# Mutations at the interface of an antibody Fv and a DUF6538 protein

The target was a DUF6538 domain-containing protein from Vibrionaceae, and the sequence used may represent one domain of it. The site combined basic strands and loops with a largely hydrophobic helical surface.

Target sequence: MKYLSLTAKGIWHFRFQVPSRFQHLFKNRKEIKRSLRTSDLNNAKVGALSLELEIRKIMSEGLPTFEALLRN

Starting Fv: VH: QVQLVQSGAEVKKPGASVKLSCKASGFTFDDYYFSWVRQAPGQGLEWMGEIDPDVDDTNYAQKFQGRVTITADTSTSTAYMELSSLRSEDTAVYYCAREYNPPGTLLFILSLGGFDSWGQGTLVTVSS VL: DIQMTQSPSSLSASVGDKVTITCHASQGIYGALAWYQQKPGKAPKPLIYAASNLQSGVPSRFSGGGSGADYTLTISSLQPEDFATYYCQQLSNLPYTFGQGTKVEIK

Predicted complex (target, then binder):
């Protein structure tokens, strides 16, 4: 399943490998990781899609304003 | 209120290790990143590394890679920093700090919010 | 690593003076800059985040500005409680480096 990883405790995590040409937008991090705080695969899929969309918007449009980040 | 309370001062000999603690209260511990920052006497601030307790992920400054280990215990809302192979140059005040990345935002991706809460500092003295 | 250089390293000023401290990054940092105030024996106190946003409880005489690689902290009218050392920090790239500090002393 794309960008999803199941932990030993049964909680879904989001993992996104940042393409090297965009890593400078993400603190030179190679990977973005976040717990989705759910064991339900369907809820995990929705959470992962939301995070992927925001990351791809940053790669496409550049860094958002600080205020735009707070609106999420 | 948001509070970070650090363990007490330590006196160590060269070659020893030290493990410091930083207990958080007043917020959900695993929603935020935590950093360790040190300050030698009369010197500036030096970032050592960070942990994201949400996914147990760490990043270290290259200078400390191999000597520093940062951990977190979400059950006790406590971050730890262990520094090994101590030298006299490691004599400093060590601070923990919370990175501002509140829940319900994407700040955790970009961390533009700075370090908004600091512990009181822990003096580590390394001498023969 | 991004090097952060503050200017001046120290200054002497009187109560009521306007004080400007600059912070130069070795590359653009996209406004990911914070300012801290530190008094002897105390932890740093956050002042400004994201270059220009005032932390809660910080007096309005403090302001931040700048973009790209060059940033400023301004104290519009220096007060007795403002004599301290000030640090900038970049949060654009790991490791999150600090400037060397600017000591503001009473004249």
């Amino acid at each position: 399943m794309k960008y999803l990883s199941l932990t030993a405790k049964g909680i879904w995590h989001f993992r996104f490998q940042v393409p090297s040409r965009f890593q400078h937008l993400f603190k030179n991090r190679k990977e973005i990781k976040r717990s989705l705080r759910t064991s339900d695969l369907n809820n995990a899929k929705v959470g992962a899609l939301s995070l992927e969309l925001e990351i791809r918007k940053i790669m496409s449009e550049g860094l958002p304003t600080f205020e735009a980040l707070l609106r999420n | 209120q948001v509070q970070l309370v650090q363990s007490g001062a330590e006196v160590k000999k060269p070659g020893a290790s030290v493990k410091l603690s930083c207990k958080a209260s007043g917020f959900t511990f695993d929603d935020y990143y935590f950093s360790w920052v040190r300050q030698a006497p009369g010197q500036g601030l030096e970032w050592m590394g960070e942990i994201d307790p949400d996914v147990d992920d760490t990043n270290y400054a290259q200078k400390f890679q191999g000597r520093v280990t940062i951990t977190a215990d979400t059950s006790t809302s406590t971050a730890y920093m262990e520094l090994s192979s101590l030298r006299s140059e490691d004599t400093a005040v060590y601070y923990c700090a919370r990175e501002y990345n509140p829940p319900g935002t994407l700040l955790f991706i970009l961390s533009l919010g700075g370090f908004d809460s600091w512990g009181q500092g822990t003096l580590v003295t390394v001498s023969s | 690593d991004i090097q952060m250089t503050q200017s001046p390293s120290s200054l002497s000023a009187s109560v009521g003076d306007k004080v400007t401290i600059t912070c130069h990054a070795s590359q653009g940092i996209y406004g990911a800059l914070a300012w801290y105030q530190q008094k002897p024996g105390k932890a740093p106190k956050p002042l400004i985040y994201a270059a220009s946003n005032l932390q809660s409880g910080v007096p309005s005489r403090f302001s931040g500005g700048g973009s790209g690689a060059d940033y400023t902290l301004t104290i519009s009218s220096l007060q007795p409680e403002d004599f301290a050392t000030y640090y900038c920090q970049q949060l654009s790239n790991l490791p999150y480096t600090f400037g060397q500090g600017t000591k503001v002393e009473i004249k």

All structures and binding outcomes were computed, and none was measured. The prefixes H: and L: mark the binder's heavy and light chains, and unprefixed residues belong to the target. Numbering is sequential along each chain.

In the starting model, acidic residues of CDR-H1 and CDR-H2 paired with Arg29, Lys33, Arg34 and Arg37. CDR-H3 covered hydrophobic residues including Phe26, Leu51 and Leu69, while CDR-L3 met the loop around Lys27. Each mutant was built on and compared with the reference, the best design so far, which was initially the starting Fv.

## The basic strands and the Lys27 loop

H:Y33E, in CDR-H1, ranked worse than the reference. H:Tyr33 had hydrogen-bonded to Arg29 and lain against it, whereas glutamate offered only a salt bridge. H:Leu107 also lost Leu69. Since H:Glu50 already paired with Arg29, the ring was probably more useful than another charge.

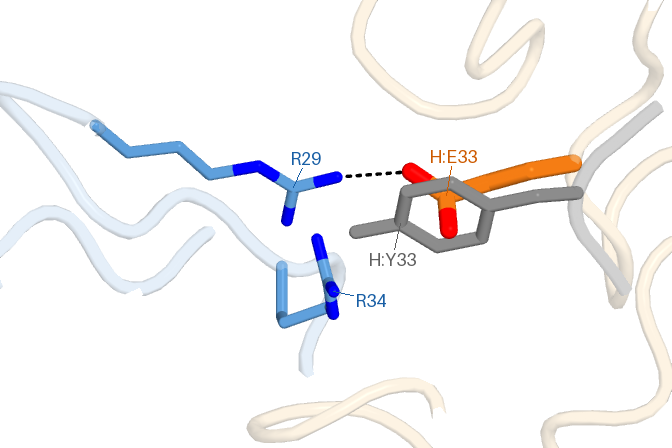
H:Y33E near Arg29 and Arg34, with the old side chain in gray, the new one in orange and target residues in blue. These views use one predicted model apiece and draw its polar contacts as dashes; the description keeps to bonds found in a majority of the models.

The combination of H:D54E, H:S111N and L:L94I was a poorer predicted binder. In the reference, H:Asp54 of CDR-H2 formed salt bridges with Arg34 and Arg37 and a hydrogen bond to the Ser35 backbone, while H:Ser111 and the L:Leu94 backbone bonded to Lys27. The mutant could not be placed reliably on the target, so its contacts offered no explanation.

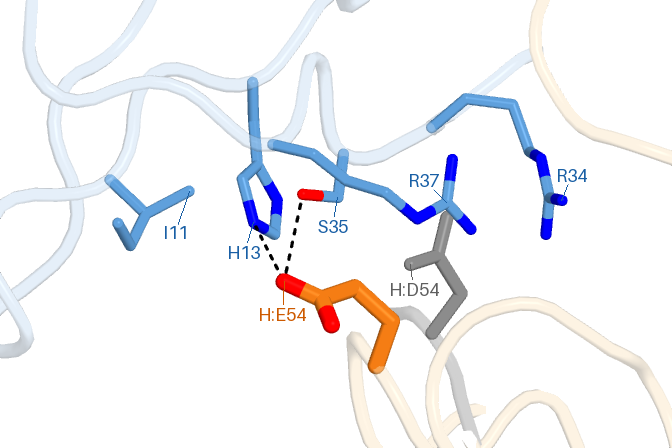
H:D54E near His13, Arg34, Ser35 and Arg37.

L:N93Q with L:Y96E, both in CDR-L3, ranked about level with the reference. Glutamine hydrogen-bonded to Asn28, which asparagine had simply rested against. Glutamate replaced the tyrosine's hydrogen bonds to Lys27 and Arg29 with a salt bridge to Lys27. That lysine also gained H:Glu99 as a partner but lost its bond to H:Ser111, and the exchanges appeared to cancel.

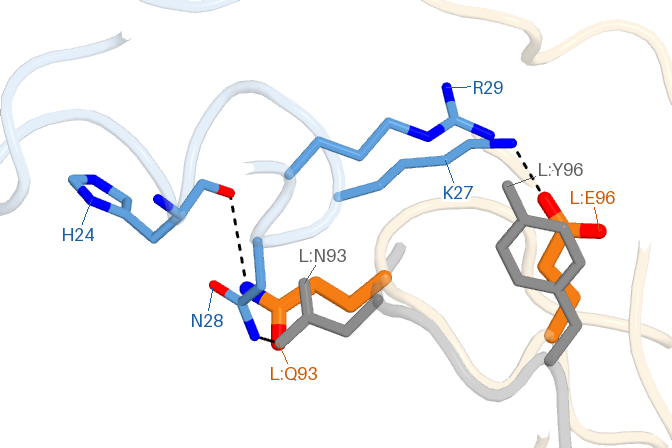
L:N93Q and L:Y96E near Lys27, Asn28 and Arg29.

Pairing H:E50L with H:D54E left predicted binding essentially unchanged. Leucine gave up the salt bridge to Arg29, while H:Glu99 gained one to Lys27. H:Glu54 still reached Arg34 and Arg37, although the bond to the Ser35 backbone disappeared. The longer acid was thus tolerated here, suggesting that it did not by itself explain the earlier triple mutant's decline.

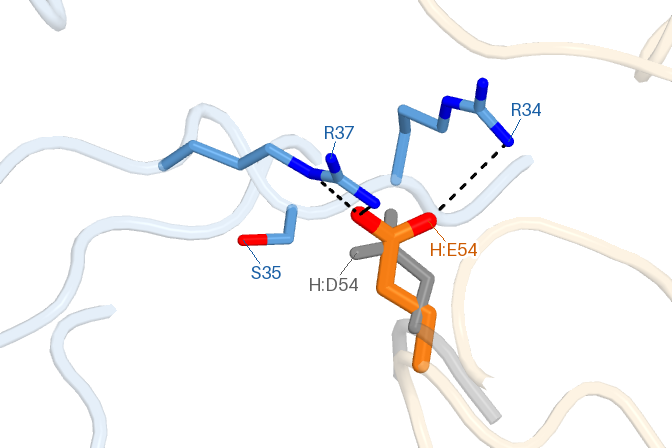
H:D54E near Arg34, Ser35 and Arg37.

H:V55I, in CDR-H2, performed much like the reference in silico. Isoleucine kept the valine's contacts with His13 and Lys33 and touched Ser35 instead of Arg34. The neighboring H:Asp54 lost its hold on Ser35, so the extra carbon seemed only to redistribute contacts.

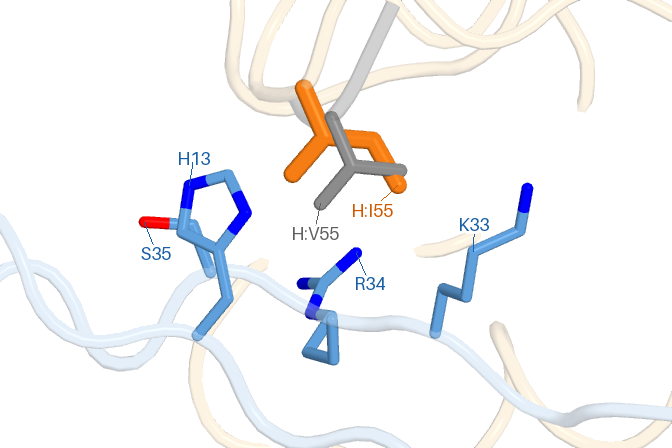
H:V55I near His13, Lys33, Arg34 and Ser35.

H:V55G with H:L110V also ranked about the same. Glycine made no lasting contact, but H:Asp52 now reached Lys33, and H:Asp54 bonded to His13 while losing Arg37. In CDR-H3, H:Val110 retained Leu63 and Leu69 but lacked the leucine's contact with Pro64 and its backbone bond to Lys27. The new polar contacts may have offset the lost packing.

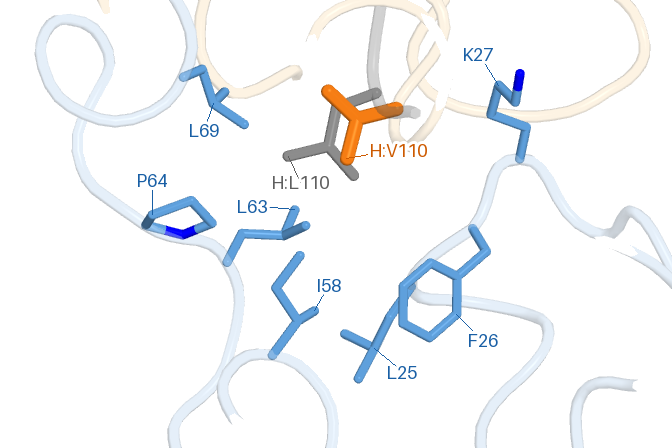
H:L110V near Lys27, Leu63, Pro64 and Leu69.

H:D54Y was predicted to bind more weakly. Tyrosine lay against Ile11, Ser35 and Arg37, but the salt bridges to Arg34 and Arg37 were gone, and H:Val55 lost Arg34. Together with the tolerated glutamate, this suggested that position 54 needed negative charge more than added surface. The starting Fv remained the reference.

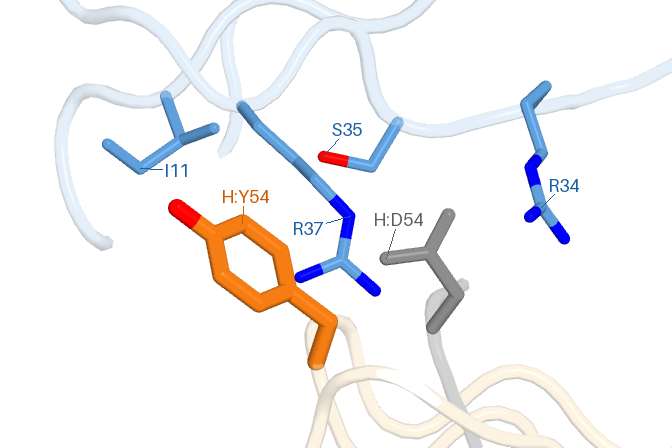
H:D54Y near Ile11, Arg34, Ser35 and Arg37.

## CDR-H3 and its flanking loops

The CDR-H3 mutant combining H:P103E, H:I109V and H:S111G ranked far better and became the reference. Proline had made no stable contact, whereas H:Glu103 formed a salt bridge with Arg37 and a backbone hydrogen bond to Arg34. H:Val109 met Ile55, where isoleucine had touched Phe26 and Ile32. H:Gly111 bonded to Lys27 through its backbone, replacing the serine's interaction.

The Fv also shifted on the target. H:Asp30 and H:Asp31 left Arg37 for Lys33 and His13, respectively, and H:Asp52 came close to the like-charged Glu31. The new acid and two smaller side chains may have let the loop seat more favorably, but their contributions were not separated.

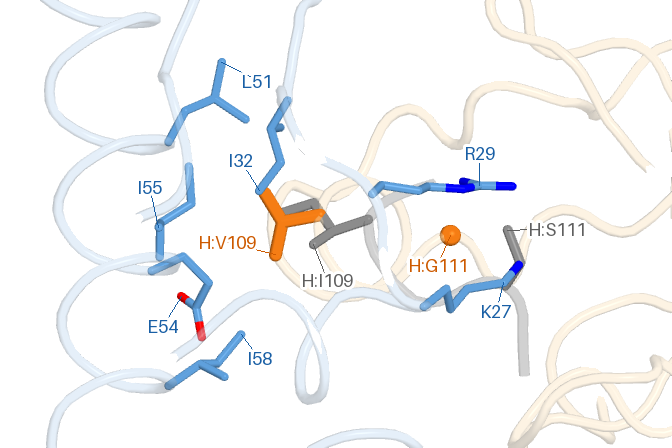
H:I109V and H:S111G near Lys27, Ile32 and Ile55.

L:Y30F with L:G31L, in CDR-L1, produced no clear change in rank. The original residues had only grazed the surface around Phe66. Phenylalanine contacted Leu63 and leucine contacted Leu69, but H:Asp57 lost a bond to the Lys30 backbone and H:Leu106 lost Glu54. These losses may have balanced the added hydrophobic contact.

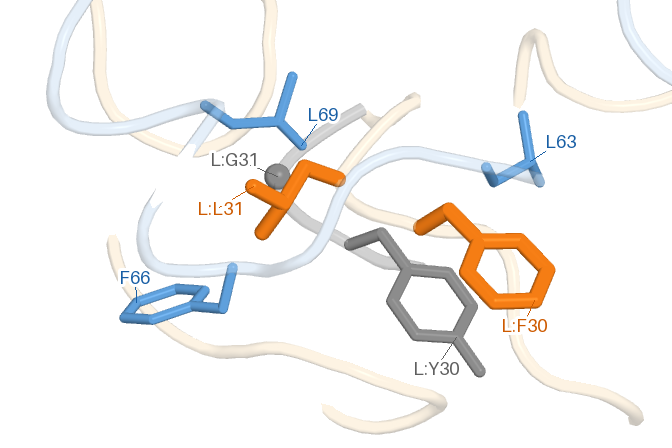
L:Y30F and L:G31L near Leu63, Phe66 and Leu69.

H:L110F was a far poorer predicted binder. Leucine had fitted against Ile58 and Pro64, and phenylalanine reached Leu63 and Leu69 as well. However, the Fv moved, and H:Asp30 and H:Asp31 returned to Arg37 as in the starting model. The ring was probably too bulky for the reference's binding orientation.

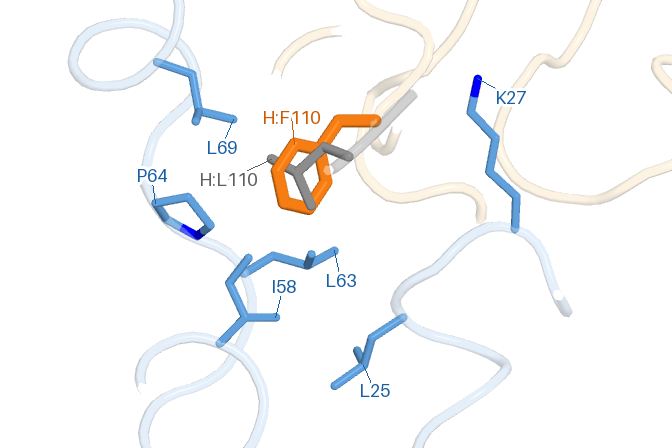
H:L110F near Ile58, Leu63, Pro64 and Leu69.

H:Y33Q also underperformed by a wide margin in silico. Glutamine found no consistent partner, so the tyrosine's packing against Arg29 was lost, and CDR-H1 again swung from Lys33 and His13 back to Arg37. As with glutamate at this position, a flexible polar side chain seemed unable to replace the aromatic ring.

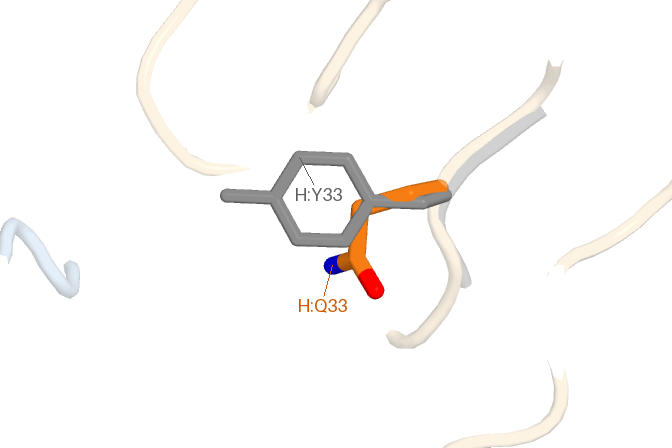
H:Y33Q, with the previous binder superposed on the new pose and no target residue close enough to be drawn.

H:G104N, in CDR-H3, was predicted to bind more tightly and was carried forward. Glycine had only brushed Arg34, while asparagine rested against Asn72 at the end of the target sequence. A small polar side chain plausibly added contact there without disturbing the rest of the interface.

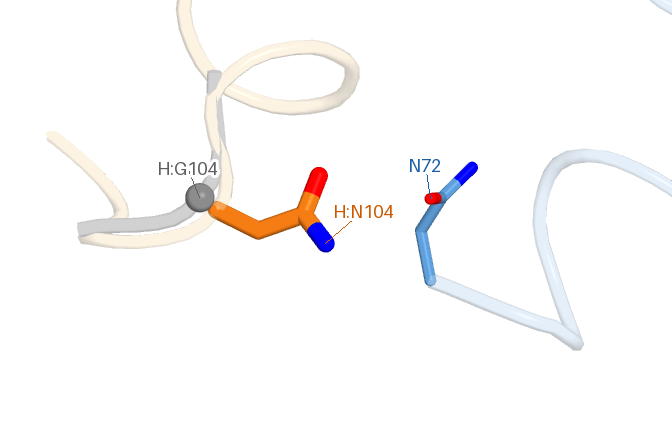
H:G104N beside Asn72.

H:L112Y with L:L94G outperformed that reference in silico and replaced it. Tyrosine kept the leucine's contact with Leu69, while glycine in CDR-L3 gave up the contact with Asn28. Nearby, H:Val109 gained Phe26 and the L:Leu91 backbone bonded to Lys27. Removing the light-chain side chain may have let the Lys27 loop settle closer, although neither mutation was tested alone.

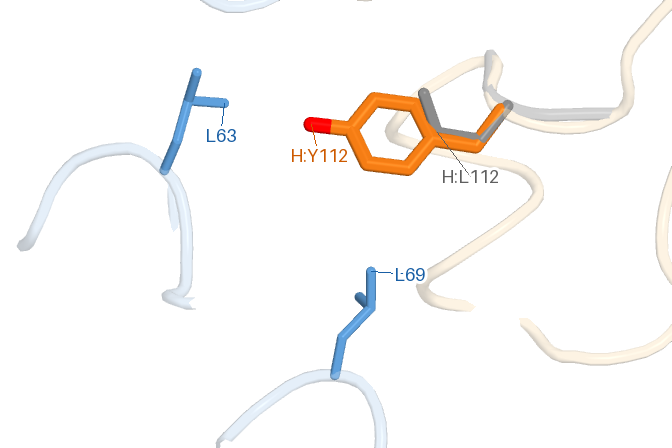
H:L112Y near Leu63 and Leu69.

## Contacts with His13, Arg34 and the hydrophobic surface

H:D31E with H:N101D ranked on a par with the reference. H:Glu31 lost the aspartate's hydrogen bond to His13 and stayed only loosely in touch with the strands. In CDR-H3, H:Asp101 formed salt bridges with Arg34 and Arg37, where asparagine had scarcely reached Arg34. H:Glu103 lost its bonds to both arginines, so the new acid appeared to take over an existing role.

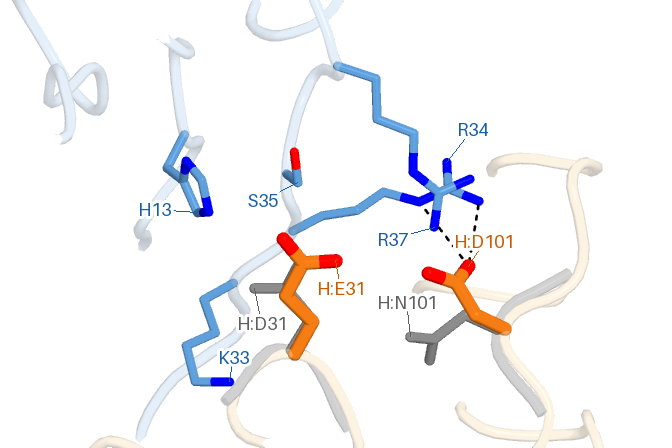
H:D31E and H:N101D near His13, Lys33, Arg34 and Arg37.

H:D31Q was predicted to bind far more weakly. Glutamine lost the bond to His13 and merely skimmed Arg37, and the H:Asp30 backbone released Lys33. The glutamate mutant had also lost the His13 bond without ranking worse, so negative charge near these basic strands may have been what mattered. However, H:N101D could have masked a cost in that mutant.

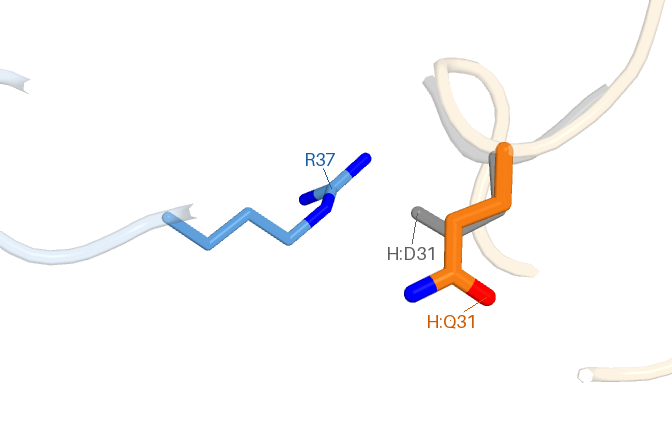
H:D31Q near Arg37, with the previous binder superposed on the new pose.

The combination of H:N101S, H:L110R and L:Y30M ranked far worse. Serine lost the marginal contact with Arg34, and methionine kept the tyrosine's contact with Leu63. Arginine abandoned Ile58 and Pro64 and lay only loosely beside Lys27. H:Asp54 also lost packing against Lys33, and H:Glu103 its backbone bond to Arg34. A large cation at a hydrophobic position near a lysine was the likeliest cause, though it was not isolated.

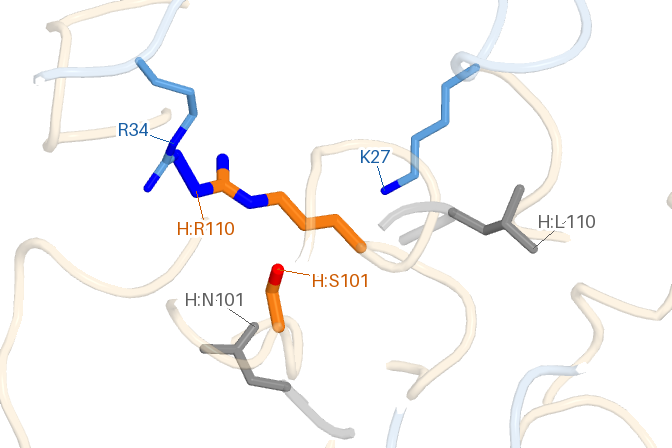
H:L110R and H:N101S near Lys27 and Arg34, with the previous binder superposed on the new pose.

## The resulting interface

The best design carried H:P103E, H:G104N, H:I109V, H:S111G, H:L112Y and L:L94G. It ranked far better than the starting Fv, and its interface was predicted with confidence.

Final Fv: VH: QVQLVQSGAEVKKPGASVKLSCKASGFTFDDYYFSWVRQAPGQGLEWMGEIDPDVDDTNYAQKFQGRVTITADTSTSTAYMELSSLRSEDTAVYYCAREYNPENTLLFVLGYGGFDSWGQGTLVTVSS VL: DIQMTQSPSSLSASVGDKVTITCHASQGIYGALAWYQQKPGKAPKPLIYAASNLQSGVPSRFSGGGSGADYTLTISSLQPEDFATYYCQQLSNGPYTFGQGTKVEIK

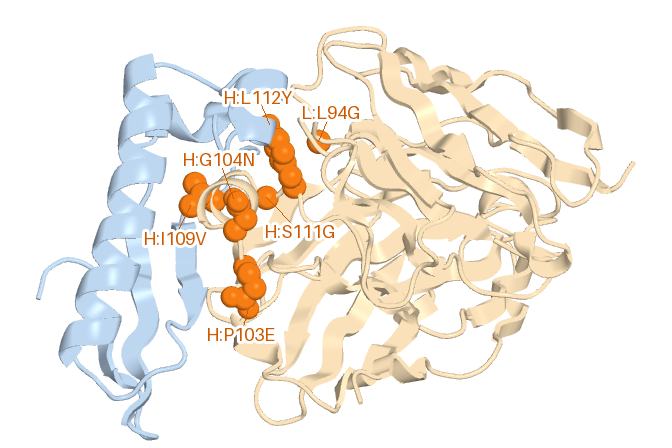
The final complex, with the target in pale blue, the binder in pale orange and side chains that differ from the start as orange spheres.

Against the target's basic face, the predictions favored acidic side chains. H:Glu103 paired with Arg37, H:Asp54 with Arg15 and Lys33, H:Asp57 with Lys30, H:Glu50 with Arg29, and H:Glu99 with Lys27 and Arg29, while H:Asp31 bonded to His13. Arg29 also appeared to need the ring of H:Tyr33.

On the hydrophobic surface, the favored design placed H:Phe108 against Leu51, H:Val109 against Phe26 and Ile55, and a medium-sized aliphatic residue, H:Leu110, against Ile58 and Pro64. H:Leu106, H:Leu107 and H:Tyr112 covered Leu69. The predictions also favored asparagine at H:104 and, as parts of combined mutations, glycines at H:111 and L:94 beside the Lys27 loop.

The predictions argued against removing the acid at H:31 or H:54, replacing H:Tyr33 with a flexible polar residue, and placing a bulky or probably a positive side chain at H:110. Extra salt bridges or hydrophobic contacts brought no predicted gain when they displaced existing ones.